Side chain choices for a nanobody against elongation factor 1-beta

The nanobody covers a stretch of beta sheet on elongation factor 1-beta from Thermococcus gammatolerans, together with loop residues at both ends of the target chain. The surface mixes hydrophobic side chains, charged groups and exposed backbone. All structures and outcomes here are computed predictions, and none is a laboratory measurement.

Target sequence: MSDYNMVAVVKVMPTDPEVNLDELEAKLKEVLPEKFGLAKVEREPIAFGLVALKFYVLAKDEEGYDLDQVLEAFRQVENVESAEVETVSRI

Starting nanobody: EVQLVESGGGLVQPGGSLTLSCAASGFTYDVLLEAWYRQAPGKKRELVAGILGTGTTLYDDSVKGRFTISRDNAKNSVYLQMNSLRAEDTAVYYCARLVQGPSGDFQLVWGQGTLVTVSS

Predicted structure:
């Protein structure tokens, strides 16, 4: 196993404030490709009752770890308005 | 400030077992990964086993089924149970924590290492 050397924060915006965040979080965990390590999920209040989910994803700086895989998987989940990489940090 | 201290290394025969311990002290930040790494002579340090902040465990293919990582929250400690040891497991073993500091930065904190020698 090669070392994880990157942390990506992927920010997911639900479609509306009434979305069940527990269910959305569980579905997003389910679709995250297994090669990425999920280290933490945070909830960030935005405005008007809308709460973002921030997924802290461990990755590697090598082929096969393109974060677009994560974004594409997340964007297909019901009640996801958007999924974007907020930050990427080398560790 | 988090400090990590490994213990439990030593000389063992092939097929034998050892338990490594990693005690953490000091202020605890958000922990993203708790891990054991190893470095054999002339080789790069490599991840052997880990526990993600979400609780999922990770293992290098070369140790799956033989090594088990575990955590004791009460003792703020992480363990590596090593069974069916082979000569190729000879290395200095390091515990590490990936943490997020108060400014949001990520840091990989290392222990000083413990030597495991597997030899007849």
């Amino acid at each position: 196993m090669s070392d994880y050397n990157m942390v990506a924060v992927v920010k997911v915006m639900p479609t509306d404030p009434e979305v069940n965040l527990d269910e959305l979080e569980a579905k997003l965990k389910e679709v995250l490709p297994e090669k990425f390590g999920l280290a933490k999920v945070e909830r960030e209040p935005i405005a008007f009752g809308l709460v973002a989910l921030k997924f802290y994803v461990l990755a590697k700086d090598e082929e096969g770890y393109d974060l677009d895989q994560v974004l594409e998987a997340f964007r297909q989940v019901e009640n996801v308005e958007s999924a974007e990489v907020e930050t990427v940090s080398r560790i | 400030e988090v400090q990590l201290v490994e213990s439990g290394g030593g000389l063992v025969q092939p097929g034998g077992s050892l338990t490594l311990s990693c005690a953490a002290s000091g202020f605890t930040y958000d922990v993203l990964l708790e891990a054991w790494y190893r470095q054999a002579p002339g080789k790069k340090r490599e991840l052997v086993a880990g526990i993600l902040g979400t609780g999922t465990t990770l293992y290098d293919d070369s140790v799956k089924g033989r090594f088990t990582i575990s955590r004791d929250n009460a003792k703020n400690s992480v363990y590596l149970q090593m069974n069916s040891l082979r000569a190729e497991d000879t290395a200095v073993y390091y515990c590490a924590r990936l943490v997020q500091g108060p400014s949001g930065d990520f840091q990989l904190v290392w222990g000083q290492g413990t030597l495991v020698t597997v030899s007849s």

Residues are numbered sequentially along each chain, without an antibody numbering scheme. Each step makes one swap in the working design, the best version so far, and is compared with it.

The first swap, F106L in CDR3, is computed to be strongly unfavorable. The binder's Phe106 lies against target Val7, Tyr56 and Ser89, whereas leucine reaches only Val7. Binder Gln100 picks up target Tyr56, but binder Leu33 loses target Leu58. Leucine probably lacks the breadth to cover this patch of sheet, and Phe106 stays.

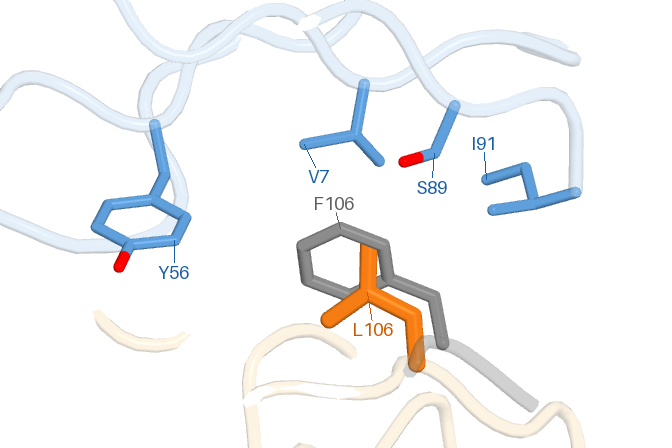
F106L, with the old side chain in gray, the new one in orange, and target Val7, Tyr56, Ser89 and Ile91 in blue. Throughout, dashed lines are the polar contacts of just the one model drawn; the text goes by what most predictions agree on, which may be fewer bonds.

In CDR2, L58K is computed to be unfavorable. The binder's Leu58 rests on target Met1, while lysine instead hydrogen bonds to the backbone of target Glu34 and Phe36. Binder Asp60 also lets go of Met1, although binder Glu46 now touches it. The new bonds apparently do not repay these losses, so leucine remains.

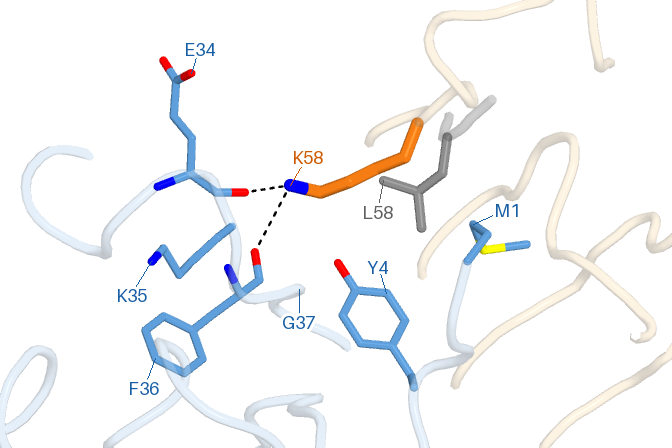
L58K near target Met1, Tyr4, Glu34 and Phe36.

For F106S, the computed effect is strongly unfavorable. The variant cannot be placed on the target with confidence, so its contacts cannot be read. A small, polar serine presumably offers little in place of the ring that covered target Val7, Tyr56 and Ser89.

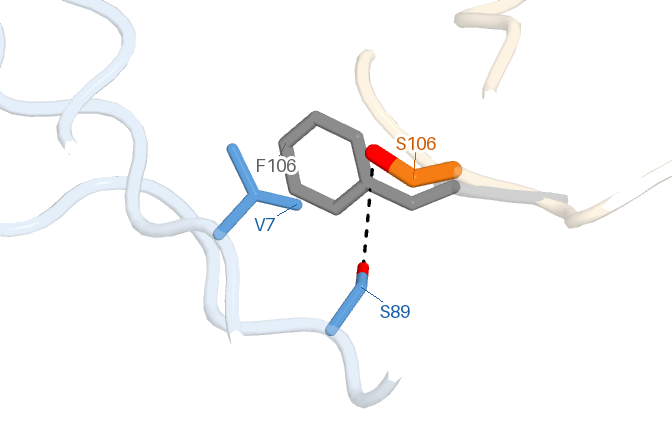
F106S near target Val7 and Ser89, with the old binder laid onto the new pose.

The next step, L98M in CDR3, is computed to be neutral. Methionine keeps leucine's contact with target Ile91 and also reaches target Leu58, while binder Leu32 gains target Val7. Either hydrophobic side chain seems adequate here, and the working design keeps leucine.

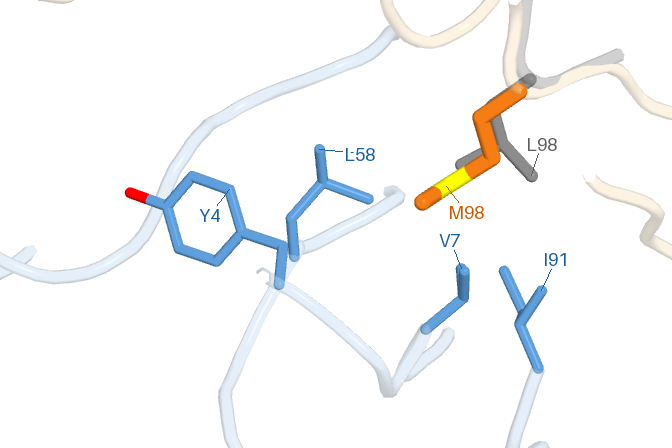
L98M among target Tyr4, Val7, Leu58 and Ile91.

Q100E, also in CDR3, makes little computed difference. Glutamine's hydrogen bond to target Lys40 becomes a salt bridge, and glutamate also leans on target Tyr56. Charged groups must shed water to pair, a cost that may cancel the attraction. Gln100 stays.

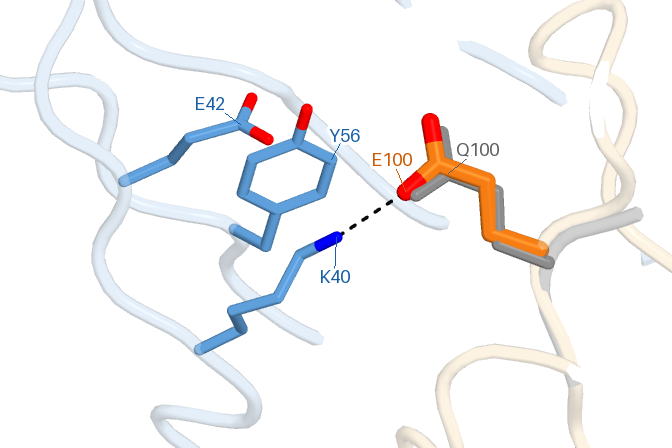
Q100E beside target Lys40, Glu42 and Tyr56.

Further along CDR3, L108Y is computed to be favorable. Leucine has no lasting contact with the target, but tyrosine hydrogen bonds to the backbone of target Tyr4 and lies against target Ile91. Binder Leu32 also gains target Val7. The likely advantage is reach, since a ring tipped with a hydroxyl can engage both ends of the target chain at once. Tyr108 enters the working design.

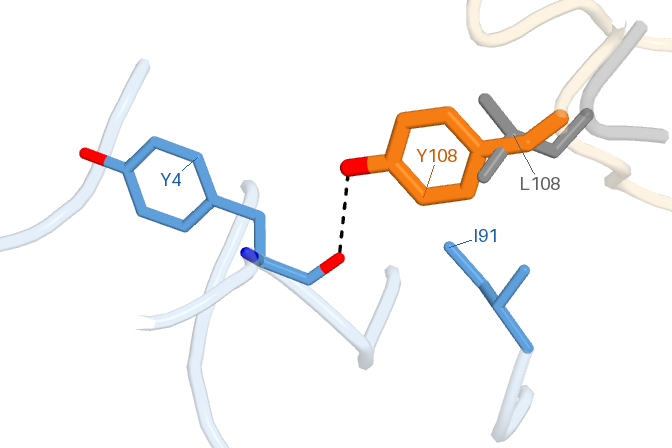
L108Y with target Tyr4 and Ile91.

In CDR1, L33F is computed to be slightly favorable. Phenylalanine preserves leucine's contact with target Leu58 and extends to target Tyr4. The larger hydrophobic side chain plausibly fills this space a little better, and Phe33 is carried forward with Tyr108.

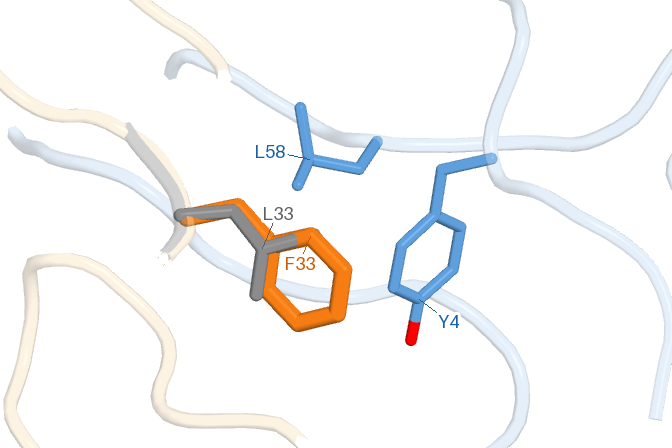
L33F with target Tyr4 and Leu58.

The swap F106I is computed to be strongly unfavorable. Isoleucine holds target Val7 and touches Ile91, but gives up Tyr56 and Ser89. Farther away, binder Leu58 and Asp60 lose interactions with target Met1. Taken with leucine and serine, this suggests that position 106 needs the broad, flat shape of a ring, and that hydrophobicity alone is insufficient.

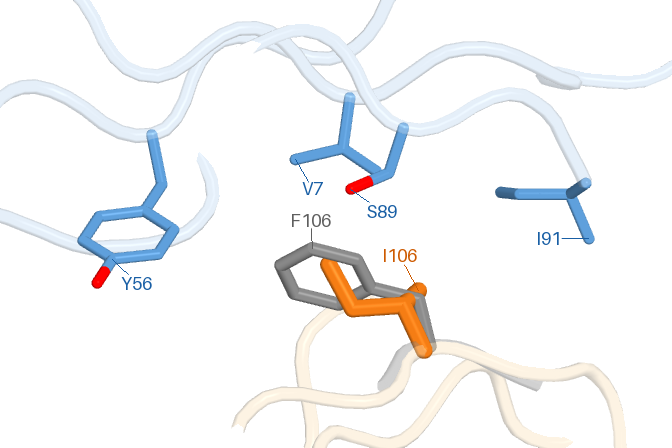
F106I against target Val7, Tyr56, Ser89 and Ile91.

With Q100I, the computed result is essentially unchanged. Isoleucine cannot make glutamine's hydrogen bond to target Lys40, and it only grazes that residue and Tyr56. Meanwhile binder Leu32 gains target Lys40, and binder Phe106 gains target Ile91. Either the hydrogen bond is worth little or these contacts offset its loss. Glutamine is retained.

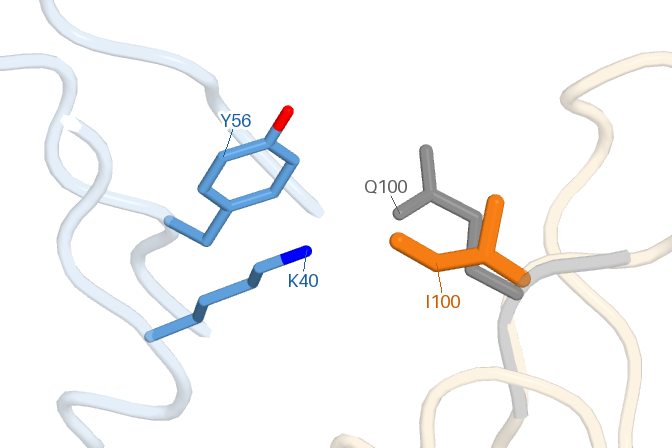
Q100I near target Lys40 and Tyr56.

Y108V is computed to be unfavorable. Tyrosine's bond to the backbone of target Tyr4 and its contact with target Ile91 both disappear, and valine finds no stable partner. Binder Leu32 also slips off target Val7, and binder Thr54 loses its backbone bond to target Ala39. Like leucine, valine seems too short to span the gap, so Tyr108 stays.

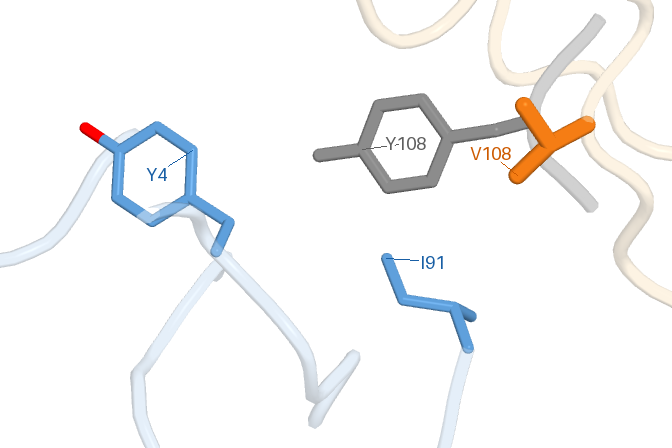
Y108V near target Tyr4 and Ile91.

Shortening a CDR1 side chain with L32V is computed to be strongly unfavorable. Leucine touches target Val7 and Ala39, whereas valine touches Ala39 and Lys40. The neighboring binder residue, Phe33, loses both target Tyr4 and target Leu58. Valine branches close to the backbone and may shift how the loop sits, which would explain so large an effect from so small a change. Leu32 remains.

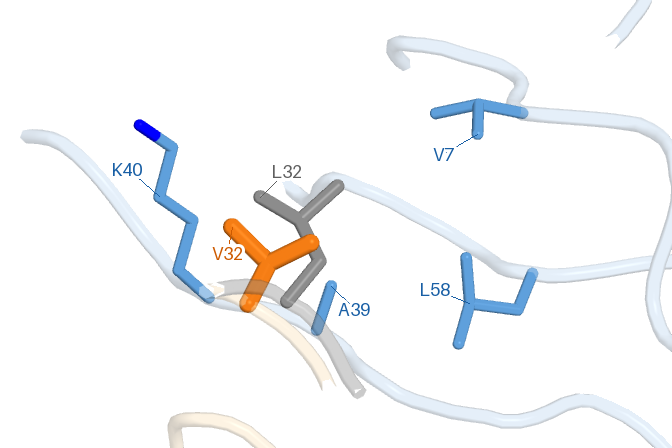
L32V among target Val7, Ala39, Lys40 and Leu58.

Back in the binder's CDR2, L58Q is computed to be favorable. Leucine at this stage touches target Met1 and Tyr4. Glutamine leaves Met1, but lies against Tyr4 and hydrogen bonds to it. A neutral amide on a flexible stem appears well matched to tyrosine, which offers both nonpolar surface and polar groups. Gln58 joins the working design.

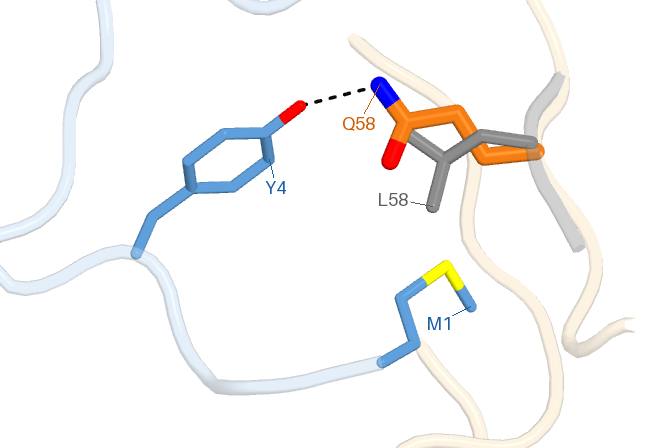
L58Q beside target Met1 and Tyr4.

In the same loop, T54L is computed to be neutral. Threonine's hydrogen bond to the backbone of target Leu38 is lost, while leucine keeps the contacts with target Leu38 and Ala39 and adds Lys40. The bond between the binder's backbone and that of Ala39 survives. Extra nonpolar contact may balance the missing bond, and threonine is kept.

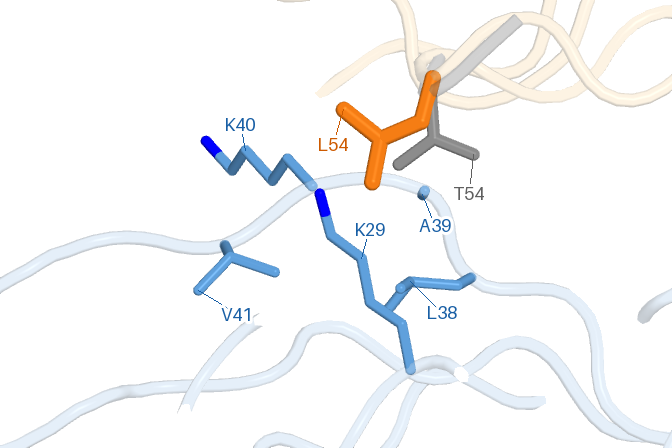
T54L alongside target Leu38, Ala39 and Lys40.

Repeated with Gln58 in place, Y108V is computed to be strongly unfavorable. Valine again fails to replace tyrosine's hold on target Tyr4 and Ile91, and binder Leu32 again leaves target Val7. This time binder Leu47 also loses target Met1. The contacts do not clearly explain why the penalty is larger now.

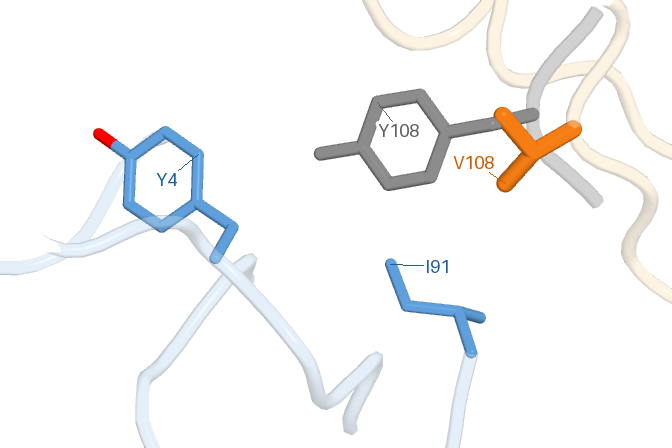
Y108V with target Tyr4 and Ile91.

The computed outcome of L52D, in CDR2, is strongly unfavorable. Leucine covers target Gly37, Leu38 and Leu58. Aspartate keeps only Leu38, forming a hydrogen bond to its backbone, and binder Thr54 loses its bonds to target Leu38 and Ala39. A charge on this largely nonpolar patch is probably costly, and it seems to disturb the loop's alignment with the target strand. Leu52 stays.

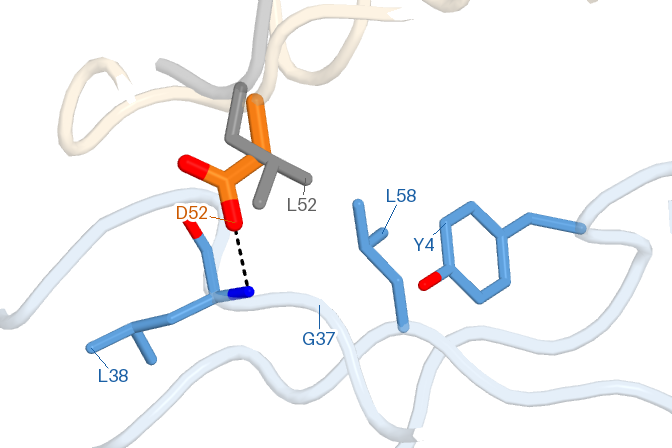
L52D near target Tyr4, Gly37, Leu38 and Leu58.

Next, Q100D is computed to be unfavorable. Aspartate turns the hydrogen bond with target Lys40 into a salt bridge, while binder Gln58 no longer lies against target Tyr4. Glutamate formed the same bridge without penalty, so charge alone is an unlikely cause. The shorter acid may require the binder to shift to reach the lysine.

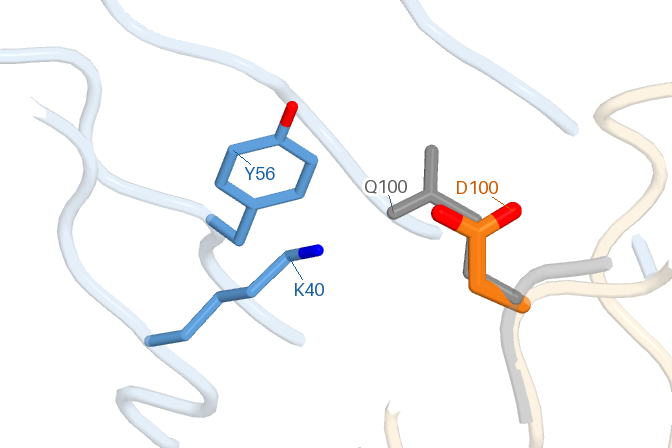
Q100D beside target Lys40 and Tyr56.

Placing a ring in CDR2 with Q58F is computed to be unfavorable. Phenylalanine touches target Met1 and Tyr4, much as leucine did, but lacks glutamine's hydrogen bond to Tyr4. Binder Leu52 also loses target Leu58. Of the residues tried here, only glutamine bonds to Tyr4, which may be why it ranks highest.

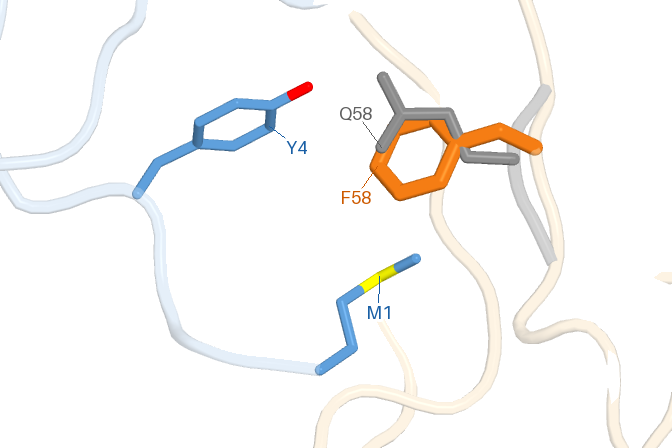
Q58F beside target Met1 and Tyr4.

Tried again in the present working design, Q100E is computed to be neutral. Glutamate once more replaces the hydrogen bond to target Lys40 with a salt bridge, but now also sits near the negative charge of target Glu42. Attraction and repulsion may roughly cancel, and Gln100 stays.

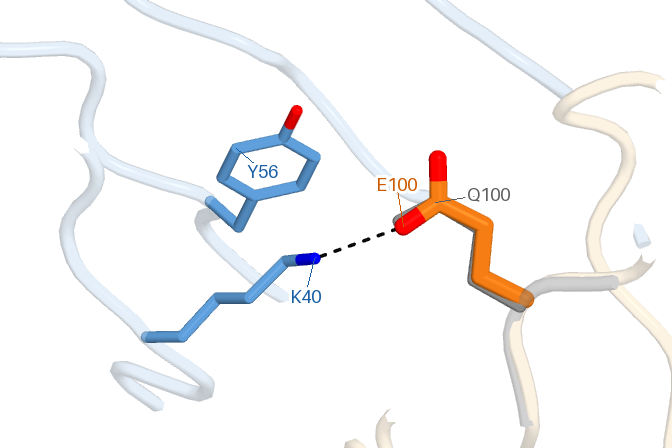
Q100E with target Lys40 and Tyr56.

The best design in the series carries L33F, L58Q and L108Y. Together these swaps are computed to be strongly favorable relative to the start, and the interface is predicted with confidence.

Final nanobody: EVQLVESGGGLVQPGGSLTLSCAASGFTYDVLFEAWYRQAPGKKRELVAGILGTGTTQYDDSVKGRFTISRDNAKNSVYLQMNSLRAEDTAVYYCARLVQGPSGDFQYVWGQGTLVTVSS

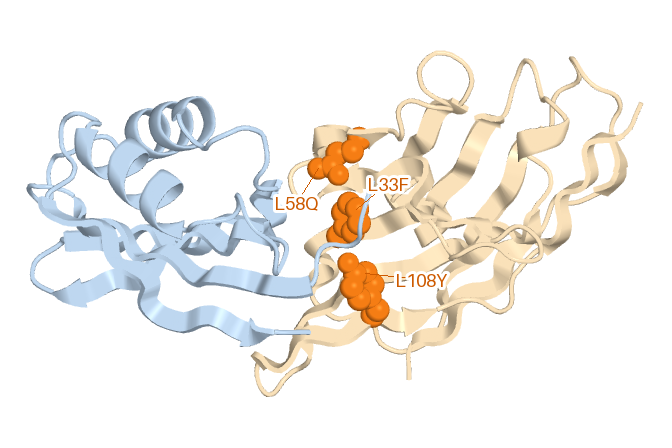
The whole final complex, with the target in pale blue, the binder in pale orange and the side chains that differ from the start as orange spheres.

Against this target, the predictions favor closely fitted hydrophobic cover for the sheet. On the binder, that means an aromatic Phe106 over target Val7, Tyr56 and Ser89, Leu32 reaching target Val7 and Ala39, and Leu52 across target Gly37, Leu38 and Leu58. Around target Tyr4, they favor binder side chains that combine close contact with a hydrogen bond, namely Tyr108 and Gln58, with a smaller benefit from the ring of Phe33.

Binder positions 54, 98 and 100 are more forgiving, accepting leucine at 54, methionine at 98, and glutamate or isoleucine at 100 with little predicted change. The choices to avoid are smaller, nonaromatic residues at 106 and 108, valine at 32, aspartate at 52 or 100, and lysine or phenylalanine at 58. A salt bridge from position 100 to target Lys40 brings no predicted gain, so the hydrophobic fit and the bonds around target Tyr4 deserve priority.